Design review: an antibody Fv against an SMI1/KNR4 family protein

Target, an SMI1/KNR4 family protein from Pseudomonadota: MRRYHSHLGRDIVLTGGSARDLAPGQFGVLAIDGGAGGWSVVHKGPDGEVVELNNEMHFELPEEALGFVKELIGLMASEDPAA

Starting Fv: VH: EVQLQQSGPELVKPGASVKMSCKASGYNFTRHYLHWVKQKPGQGLEWIGYIRFKDGSTKYNEKFKGKATLTSDKSSSTAYMELSSLTSEDSAVYYCARDFSTYYWGQGTLVTVSA VL: DIVMTQSPATLSVTPGDRVSLSCRASQSLLLLFHWYRQKSHESPRLLIKYTKVLLSGIPSRFSGSGSGSDFTLSINSVEPEDVGVYYCQNALTAPYTFGSGTKLEIK

The two are predicted to dock like this:
Amino acid sequence: MRRYHSHLGRDIVLTGGSARDLAPGQFGVLAIDGGAGGWSVVHKGPDGEVVELNNEMHFELPEEALGFVKELIGLMASEDPAA
Amino acid sequence: EVQLQQSGPELVKPGASVKMSCKASGYNFTRHYLHWVKQKPGQGLEWIGYIRFKDGSTKYNEKFKGKATLTSDKSSSTAYMELSSLTSEDSAVYYCARDFSTYYWGQGTLVTVSA
Amino acid sequence: DIVMTQSPATLSVTPGDRVSLSCRASQSLLLLFHWYRQKSHESPRLLIKYTKVLLSGIPSRFSGSGSGSDFTLSINSVEPEDVGVYYCQNALTAPYTFGSGTKLEIK
């Protein structure tokens, strides 16, 4: 089952399926082995290329992965410090 | 409090192997990756690989496949790295680090390979 | 492998100077990028995570900026304690490569 979230104008897809469920530009929170292997975070680029983003951390719960994506989106939306 | 305590310095001969340890405390060991990083004297940092404590799975920088072997022991909250077929190029400080986005690095293990 | 290119290799400054350290990645990192400082005989210390998030205990004179593949660490008034080697790191995908470092030193 897919669930859709929007955070600061960016779309996040929570799915038990694959990156196939993502449209270009979306972030995904994908179950590994139905959730038993944890949850991965991916981004599908404008040309359909998928990059896995969770190589630093293990997400046991989908809420942890979703929280990470929301934090990242928030940083993308924030102003850079003055030069 | 999170700590990564590494084993002491090693002086070893070429062709030998060495196994060093990184003992984790103060956090849920199974929820994190443990990374290993090499630094030759006066040089930069090289990522070696990680071990995932939940299932023991590993990922290696291709450069270190066949050189480094990563293992762990959940009962002692300890990760290990073994370096094989040592040469002078393996003389370095080796760090363990928990998930790079957190600030916990071990103190380093100095390995000196000397004839 | 993602190549991390740091410049300059060495930066010699006077206390109070404003300085900027540059790091370029060979591909976009989606802000999954870190800055470390290593002082002599110490472990590396994480200064800035995710391009622009200062770690607790790091002085506010440090800041990070950038997006995509071009990243900058800035110190708005260098102090003598800031000497050391600064490393950038790809945190997007393995191998989690580091730049070659920028040595910051006092004239």

The site had two main parts. VH lay along the target's polar loop around Asn55, Glu56, Met57 and His58, while VL covered a hydrophobic patch including Leu53, Phe68, Leu75 and Met76 and reached toward Asp80. Numbering is sequential along each chain, and residues without a VH or VL label are the target's. Structures and binding outcomes were all computed, not measured. Each step was compared with the template, the best design up to then.

Step 1 changed VH tyrosine 33 to tryptophan and VL alanine 91 to leucine. The tyrosine had rested on Met57 and His58, and the alanine had grazed Glu56. Predicted binding fell. No reliable pose emerged; either larger side chain might have crowded the loop.

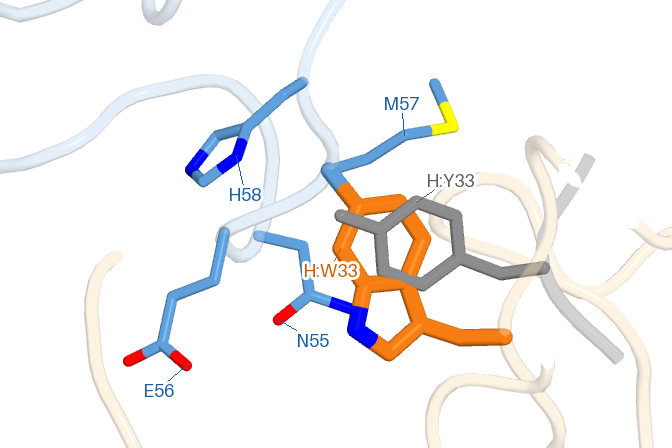
VH tyrosine 33 to tryptophan beside Met57 and His58, with the old side chain gray, the new one orange and target residues blue. Throughout, dashed lines are the polar contacts of just the one model drawn; a bond that most other predictions lack is treated as absent in the text.

Step 2 changed VL lysine 52 to serine. This CDR-L2 lysine had hydrogen-bonded to Ser78 and the Leu75 backbone and formed a salt bridge with Asp80. In the prediction, the swap hurt binding badly. The pose was uncertain, but serine presumably lacked the reach and charge to secure the end of that helix.

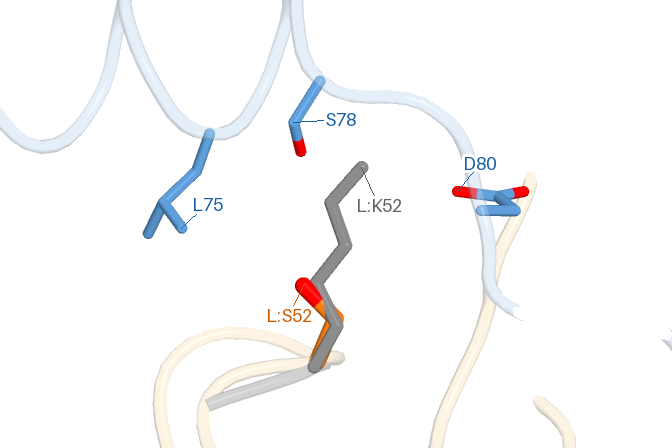
VL lysine 52 to serine, overlaid on the earlier pose, with Leu75, Ser78 and Asp80.

Step 3 changed VL leucine 32, which lay against Leu53, to tryptophan. This left a weaker predicted binder. The complex could not be modelled confidently, and the indole may have been too bulky for the space.

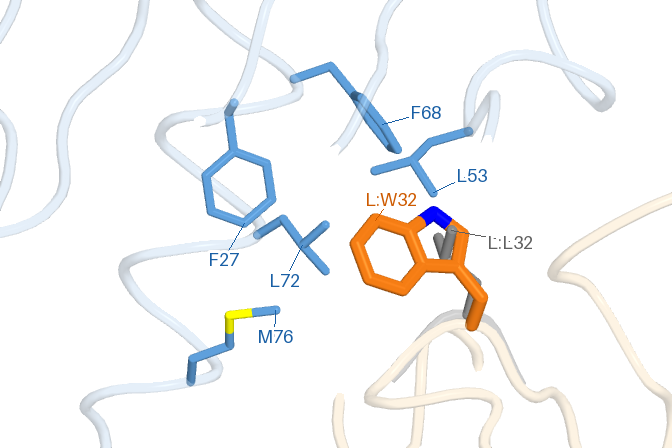
VL leucine 32 to tryptophan, overlaid on the earlier pose, with Leu53, Phe68 and Leu72.

Step 4 changed VH lysine 54 to tyrosine in CDR-H2, where the lysine had hydrogen-bonded to the Ala36 backbone. The variant was expected to bind more tightly and became the template. The tyrosine lay against His58, while VH Arg31 gained contact with Met57 and hydrogen bonds to the His58 backbone. Ring-to-ring packing probably helped seat VH along the loop.

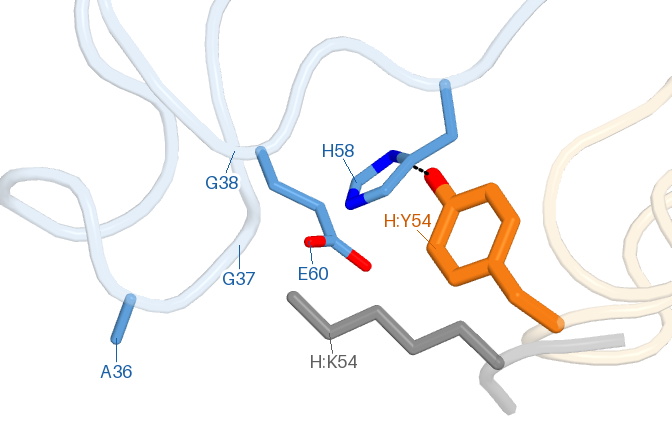
VH lysine 54 to tyrosine, with Ala36, Gly37 and His58.

Step 5 changed VH arginine 31 to tyrosine and VH tyrosine 54 to leucine. The arginine had held the His58 backbone and formed salt bridges with Glu60 and Glu64; the tyrosine had touched His58. Computed binding was reduced. Both new residues shifted toward Gly37, and VL Leu30 lost His43 and Met76. Losing either the charge or the ring packing could have been responsible.

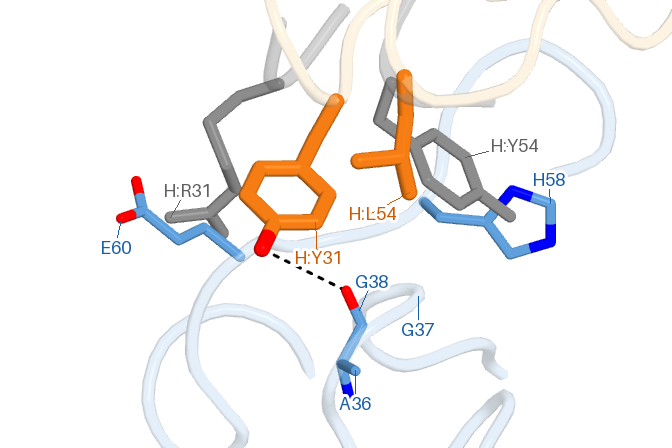
VH arginine 31 to tyrosine and tyrosine 54 to leucine near Gly37, His58 and Glu60, with the old binder overlaid on the new pose.

Step 6 changed VL tyrosine 96 to arginine in CDR-L3, where the ring had pressed against Asn55. The swap appeared very damaging to predicted binding. Arginine hardly reached Asn55, and VH His35 lost its hydrogen bond to that residue's backbone. The flat ring had probably helped hold the loop in place.

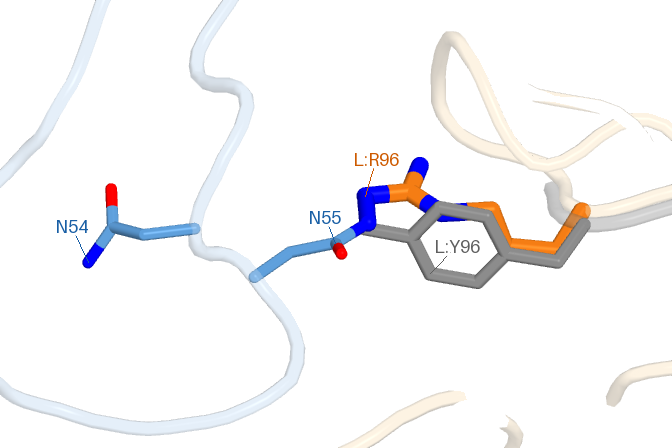
VL tyrosine 96 to arginine, with Asn54 and Asn55.

Step 7 changed VH tyrosine 54 to histidine and VL leucine 30 to glycine. The former had touched His58, the latter His43 and Met76. The pair made a far weaker predicted binder, with no dependable pose. Both swaps removed hydrophobic surface, and their effects could not be separated.

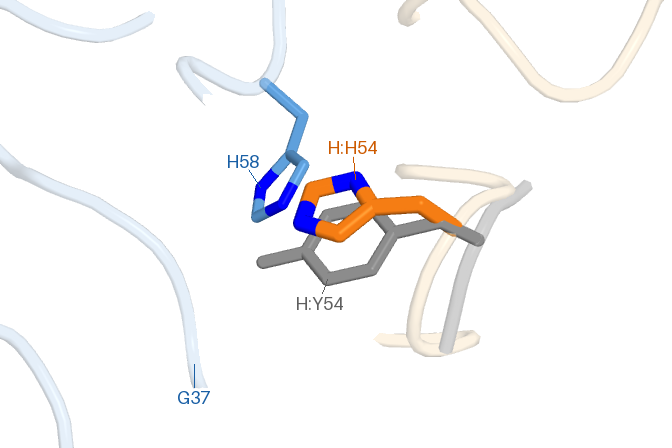
VH tyrosine 54 to histidine, overlaid on the earlier pose, with Gly37 and His58.

Step 8 changed VH serine 101 to asparagine. This CDR-H3 serine had hydrogen-bonded to Glu56 through its backbone and side chain. The variant was expected to bind about as well as the template, which was kept. Asparagine still hydrogen-bonded to Glu56, suggesting that another small, neutral donor could serve.

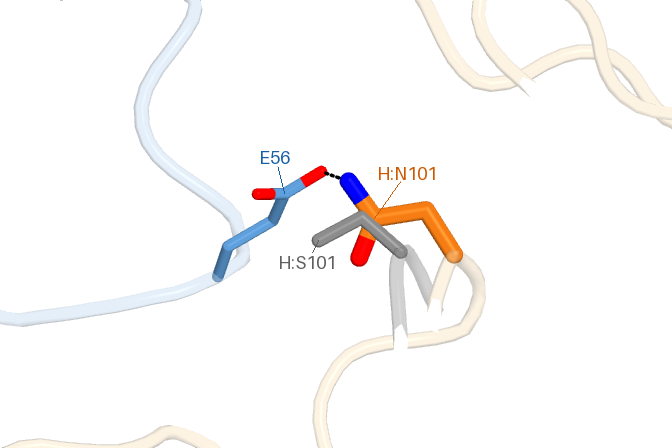
VH serine 101 to asparagine, with Glu56.

Step 9 changed VH tyrosine 33 to phenylalanine. The tyrosine now lay across Asn55, Glu56 and Met57, with a backbone hydrogen bond to Glu56. Modelled binding was essentially unchanged, and the template stayed. Phenylalanine kept those contacts, so the hydroxyl apparently added little in this template.

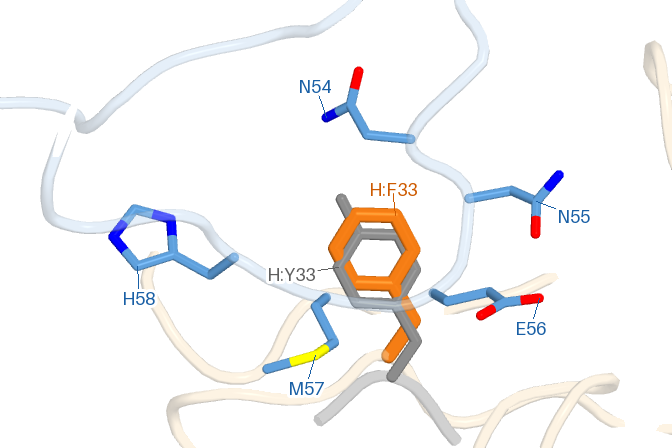
VH tyrosine 33 to phenylalanine, with Asn55, Glu56 and Met57.

Step 10 changed VL leucine 30, the CDR-L1 contact with His43 and Met76, to lysine. The prediction was a severe loss of binding. No trustworthy pose resulted, but a charged group was probably a poor match for this largely nonpolar spot.

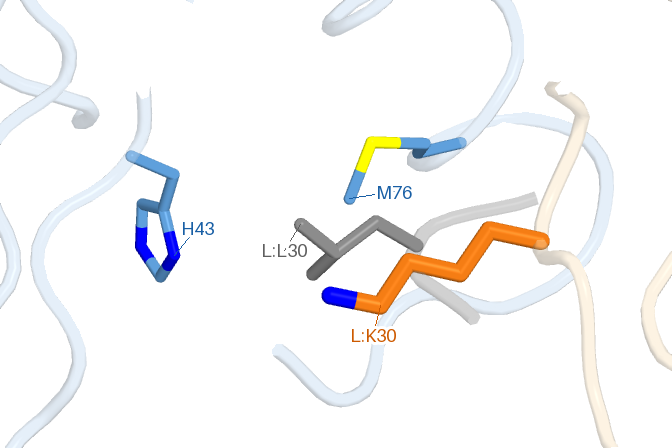
VL leucine 30 to lysine, with His43 and Met76.

Step 11 changed VL threonine 93, which only brushed Val51, to isoleucine. This gave a roughly equal predicted binder and was not carried forward. Isoleucine made fuller contact with Val51, apparently too little to matter.

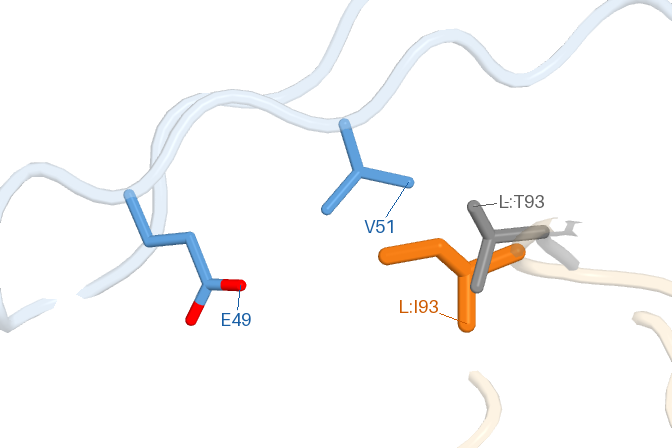
VL threonine 93 to isoleucine, with Glu49 and Val51.

Step 12 changed VH serine 101, the hydrogen-bond partner of Glu56, to phenylalanine. The variant was expected to bind much less tightly than the template. Its pose was unresolved; a large ring unable to donate a hydrogen bond probably sat badly beside the carboxylate.

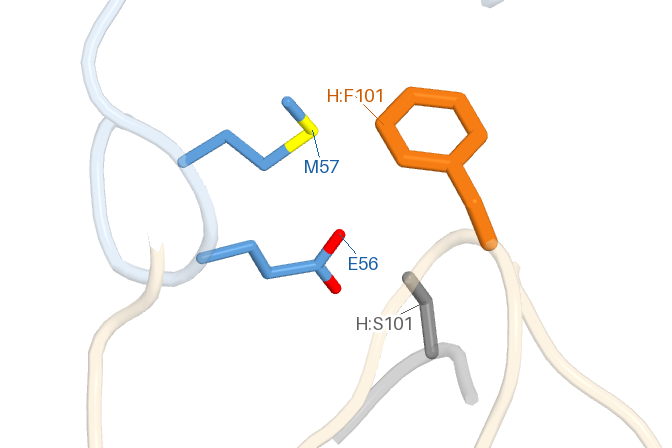
VH serine 101 to phenylalanine, overlaid on the earlier pose, with Glu56 and Met57.

Step 13 changed VL leucine 32, still against Leu53, to phenylalanine. Predicted binding dropped sharply. The ring kept Leu53 and reached Leu72, but VL Leu30 lost Met76 and VH Arg31 lost Met57. Together with the tryptophan result, this suggested that an aromatic ring here disturbed the surrounding fit.

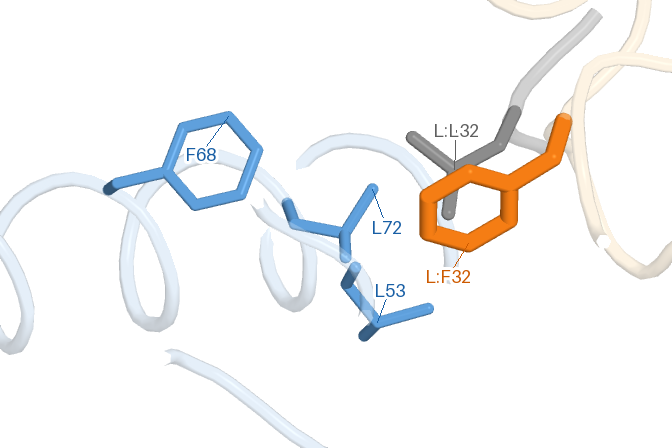
VL leucine 32 to phenylalanine, with Leu53, Phe68 and Leu72.

Step 14 changed VH serine 101 to aspartate and VL leucine 30 to valine, at the contacts with Glu56 and with His43 and Met76, respectively. The pair was computed to hurt binding greatly, and no firm pose emerged. Aspartate might have repelled Glu56, or valine fallen short of its partners; neither was tried alone.

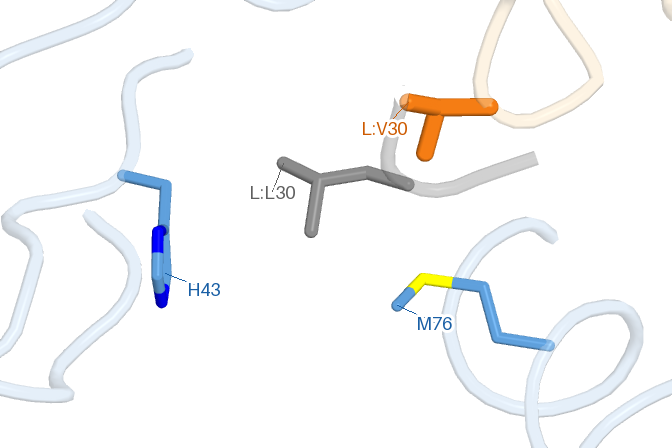
VL leucine 30 to valine, with His43 and Met76.

Step 15 changed VH aspartate 99, which sat against Glu56, to glycine. This made a stronger predicted binder, which became the template. Glycine scarcely touched Glu56, but the backbone of VH Phe100 gained a hydrogen bond to it. Relief of repulsion between the acids probably outweighed losing the VL Tyr50 bond to Glu56 and the VH Arg31 salt bridge with Glu60.

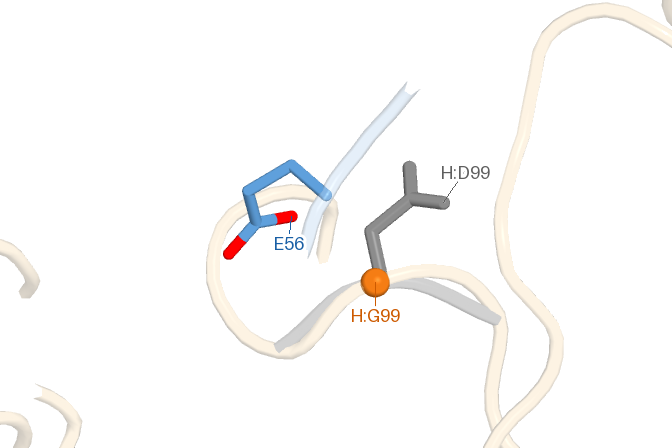
VH aspartate 99 to glycine, with Glu56.

Step 16 changed VH tyrosine 33, lying across Asn55, Glu56 and Met57, to arginine. The variant was expected to bind less tightly than the template. Arginine gained a salt bridge with Glu52 and a hydrogen bond to the Asn54 backbone, but gave up Met57. Since phenylalanine had been tolerated, ring packing seemed worth more than these polar contacts.

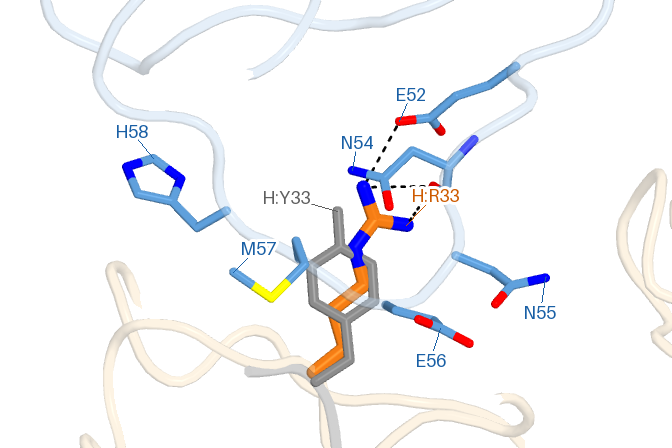
VH tyrosine 33 to arginine, with Glu52, Asn54 and Met57.

Step 17 changed VL leucine 31 to valine and VL threonine 93 to phenylalanine. The leucine had touched Leu75 and Met76, and the threonine had skimmed Val51. Predicted binding improved, and the pair entered the template. Valine kept both contacts and phenylalanine settled on Val51, while VL Tyr50 reached Leu72 and VH Tyr33 hydrogen-bonded to Asn54. The fit may have become snugger, but neither swap could be credited alone, and isoleucine had also reached Val51 without benefit.

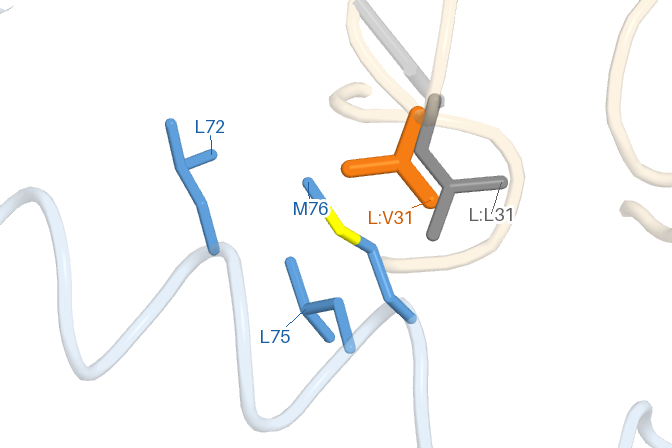
VL leucine 31 to valine, with Leu72, Leu75 and Met76.

Step 18 changed VH tyrosine 54, the partner of His58, to glutamate. The swap lowered modelled binding. Glutamate moved to Gly37, and VH Arg31 drifted the same way, losing its side-chain bond to the His58 backbone and its salt bridge with Glu64. The tyrosine had probably helped keep that arginine in position.

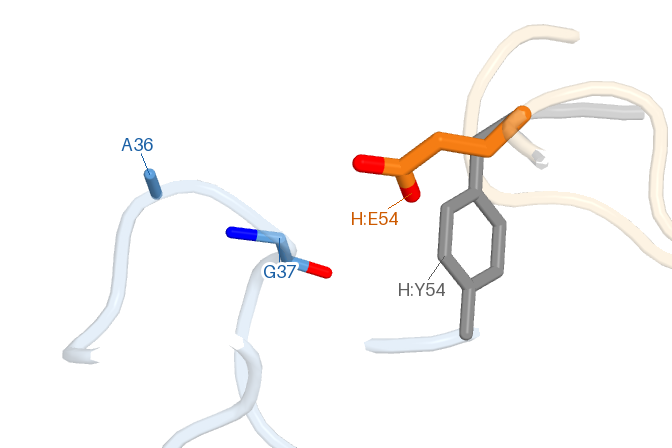
VH tyrosine 54 to glutamate near Ala36 and Gly37, with the old binder overlaid on the new pose.

The best design came from step 17 and carried VH Tyr54, VH Gly99, VL Val31 and VL Phe93. It was predicted to bind far better than the starting Fv, with a confidently modelled interface.

Final Fv: VH: EVQLQQSGPELVKPGASVKMSCKASGYNFTRHYLHWVKQKPGQGLEWIGYIRFYDGSTKYNEKFKGKATLTSDKSSSTAYMELSSLTSEDSAVYYCARGFSTYYWGQGTLVTVSA VL: DIVMTQSPATLSVTPGDRVSLSCRASQSLLVLFHWYRQKSHESPRLLIKYTKVLLSGIPSRFSGSGSGSDFTLSINSVEPEDVGVYYCQNALFAPYTFGSGTKLEIK

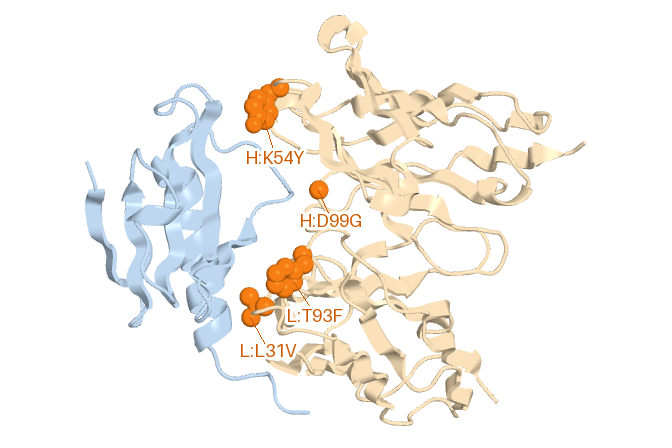
The final complex, with the target pale blue, the binder pale orange and the changed side chains as orange spheres.

Along the target's polar loop, the predictions favored aromatic rings: tyrosine at VH 54 against His58, tyrosine or phenylalanine at VH 33 across Asn55 to Met57, and tyrosine at VL 96 against Asn55. Glu56 was best served by glycine at VH 99 and a small, neutral hydrogen-bond donor at VH 101. On the hydrophobic patch, they favored leucines at VL 30 and VL 32, with VL Val31 and VL Phe93 supported only as a pair. Positive charges flanked the site: VL Lys52 at Asp80, which was very costly to replace with serine, and VH Arg31 at Glu64, which was never tested alone. The predictions argued against an acid next to Glu56, aromatic bulk at VL 32 or VH 101, lysine at VL 30, and trading the loop's aromatic partners for charged side chains.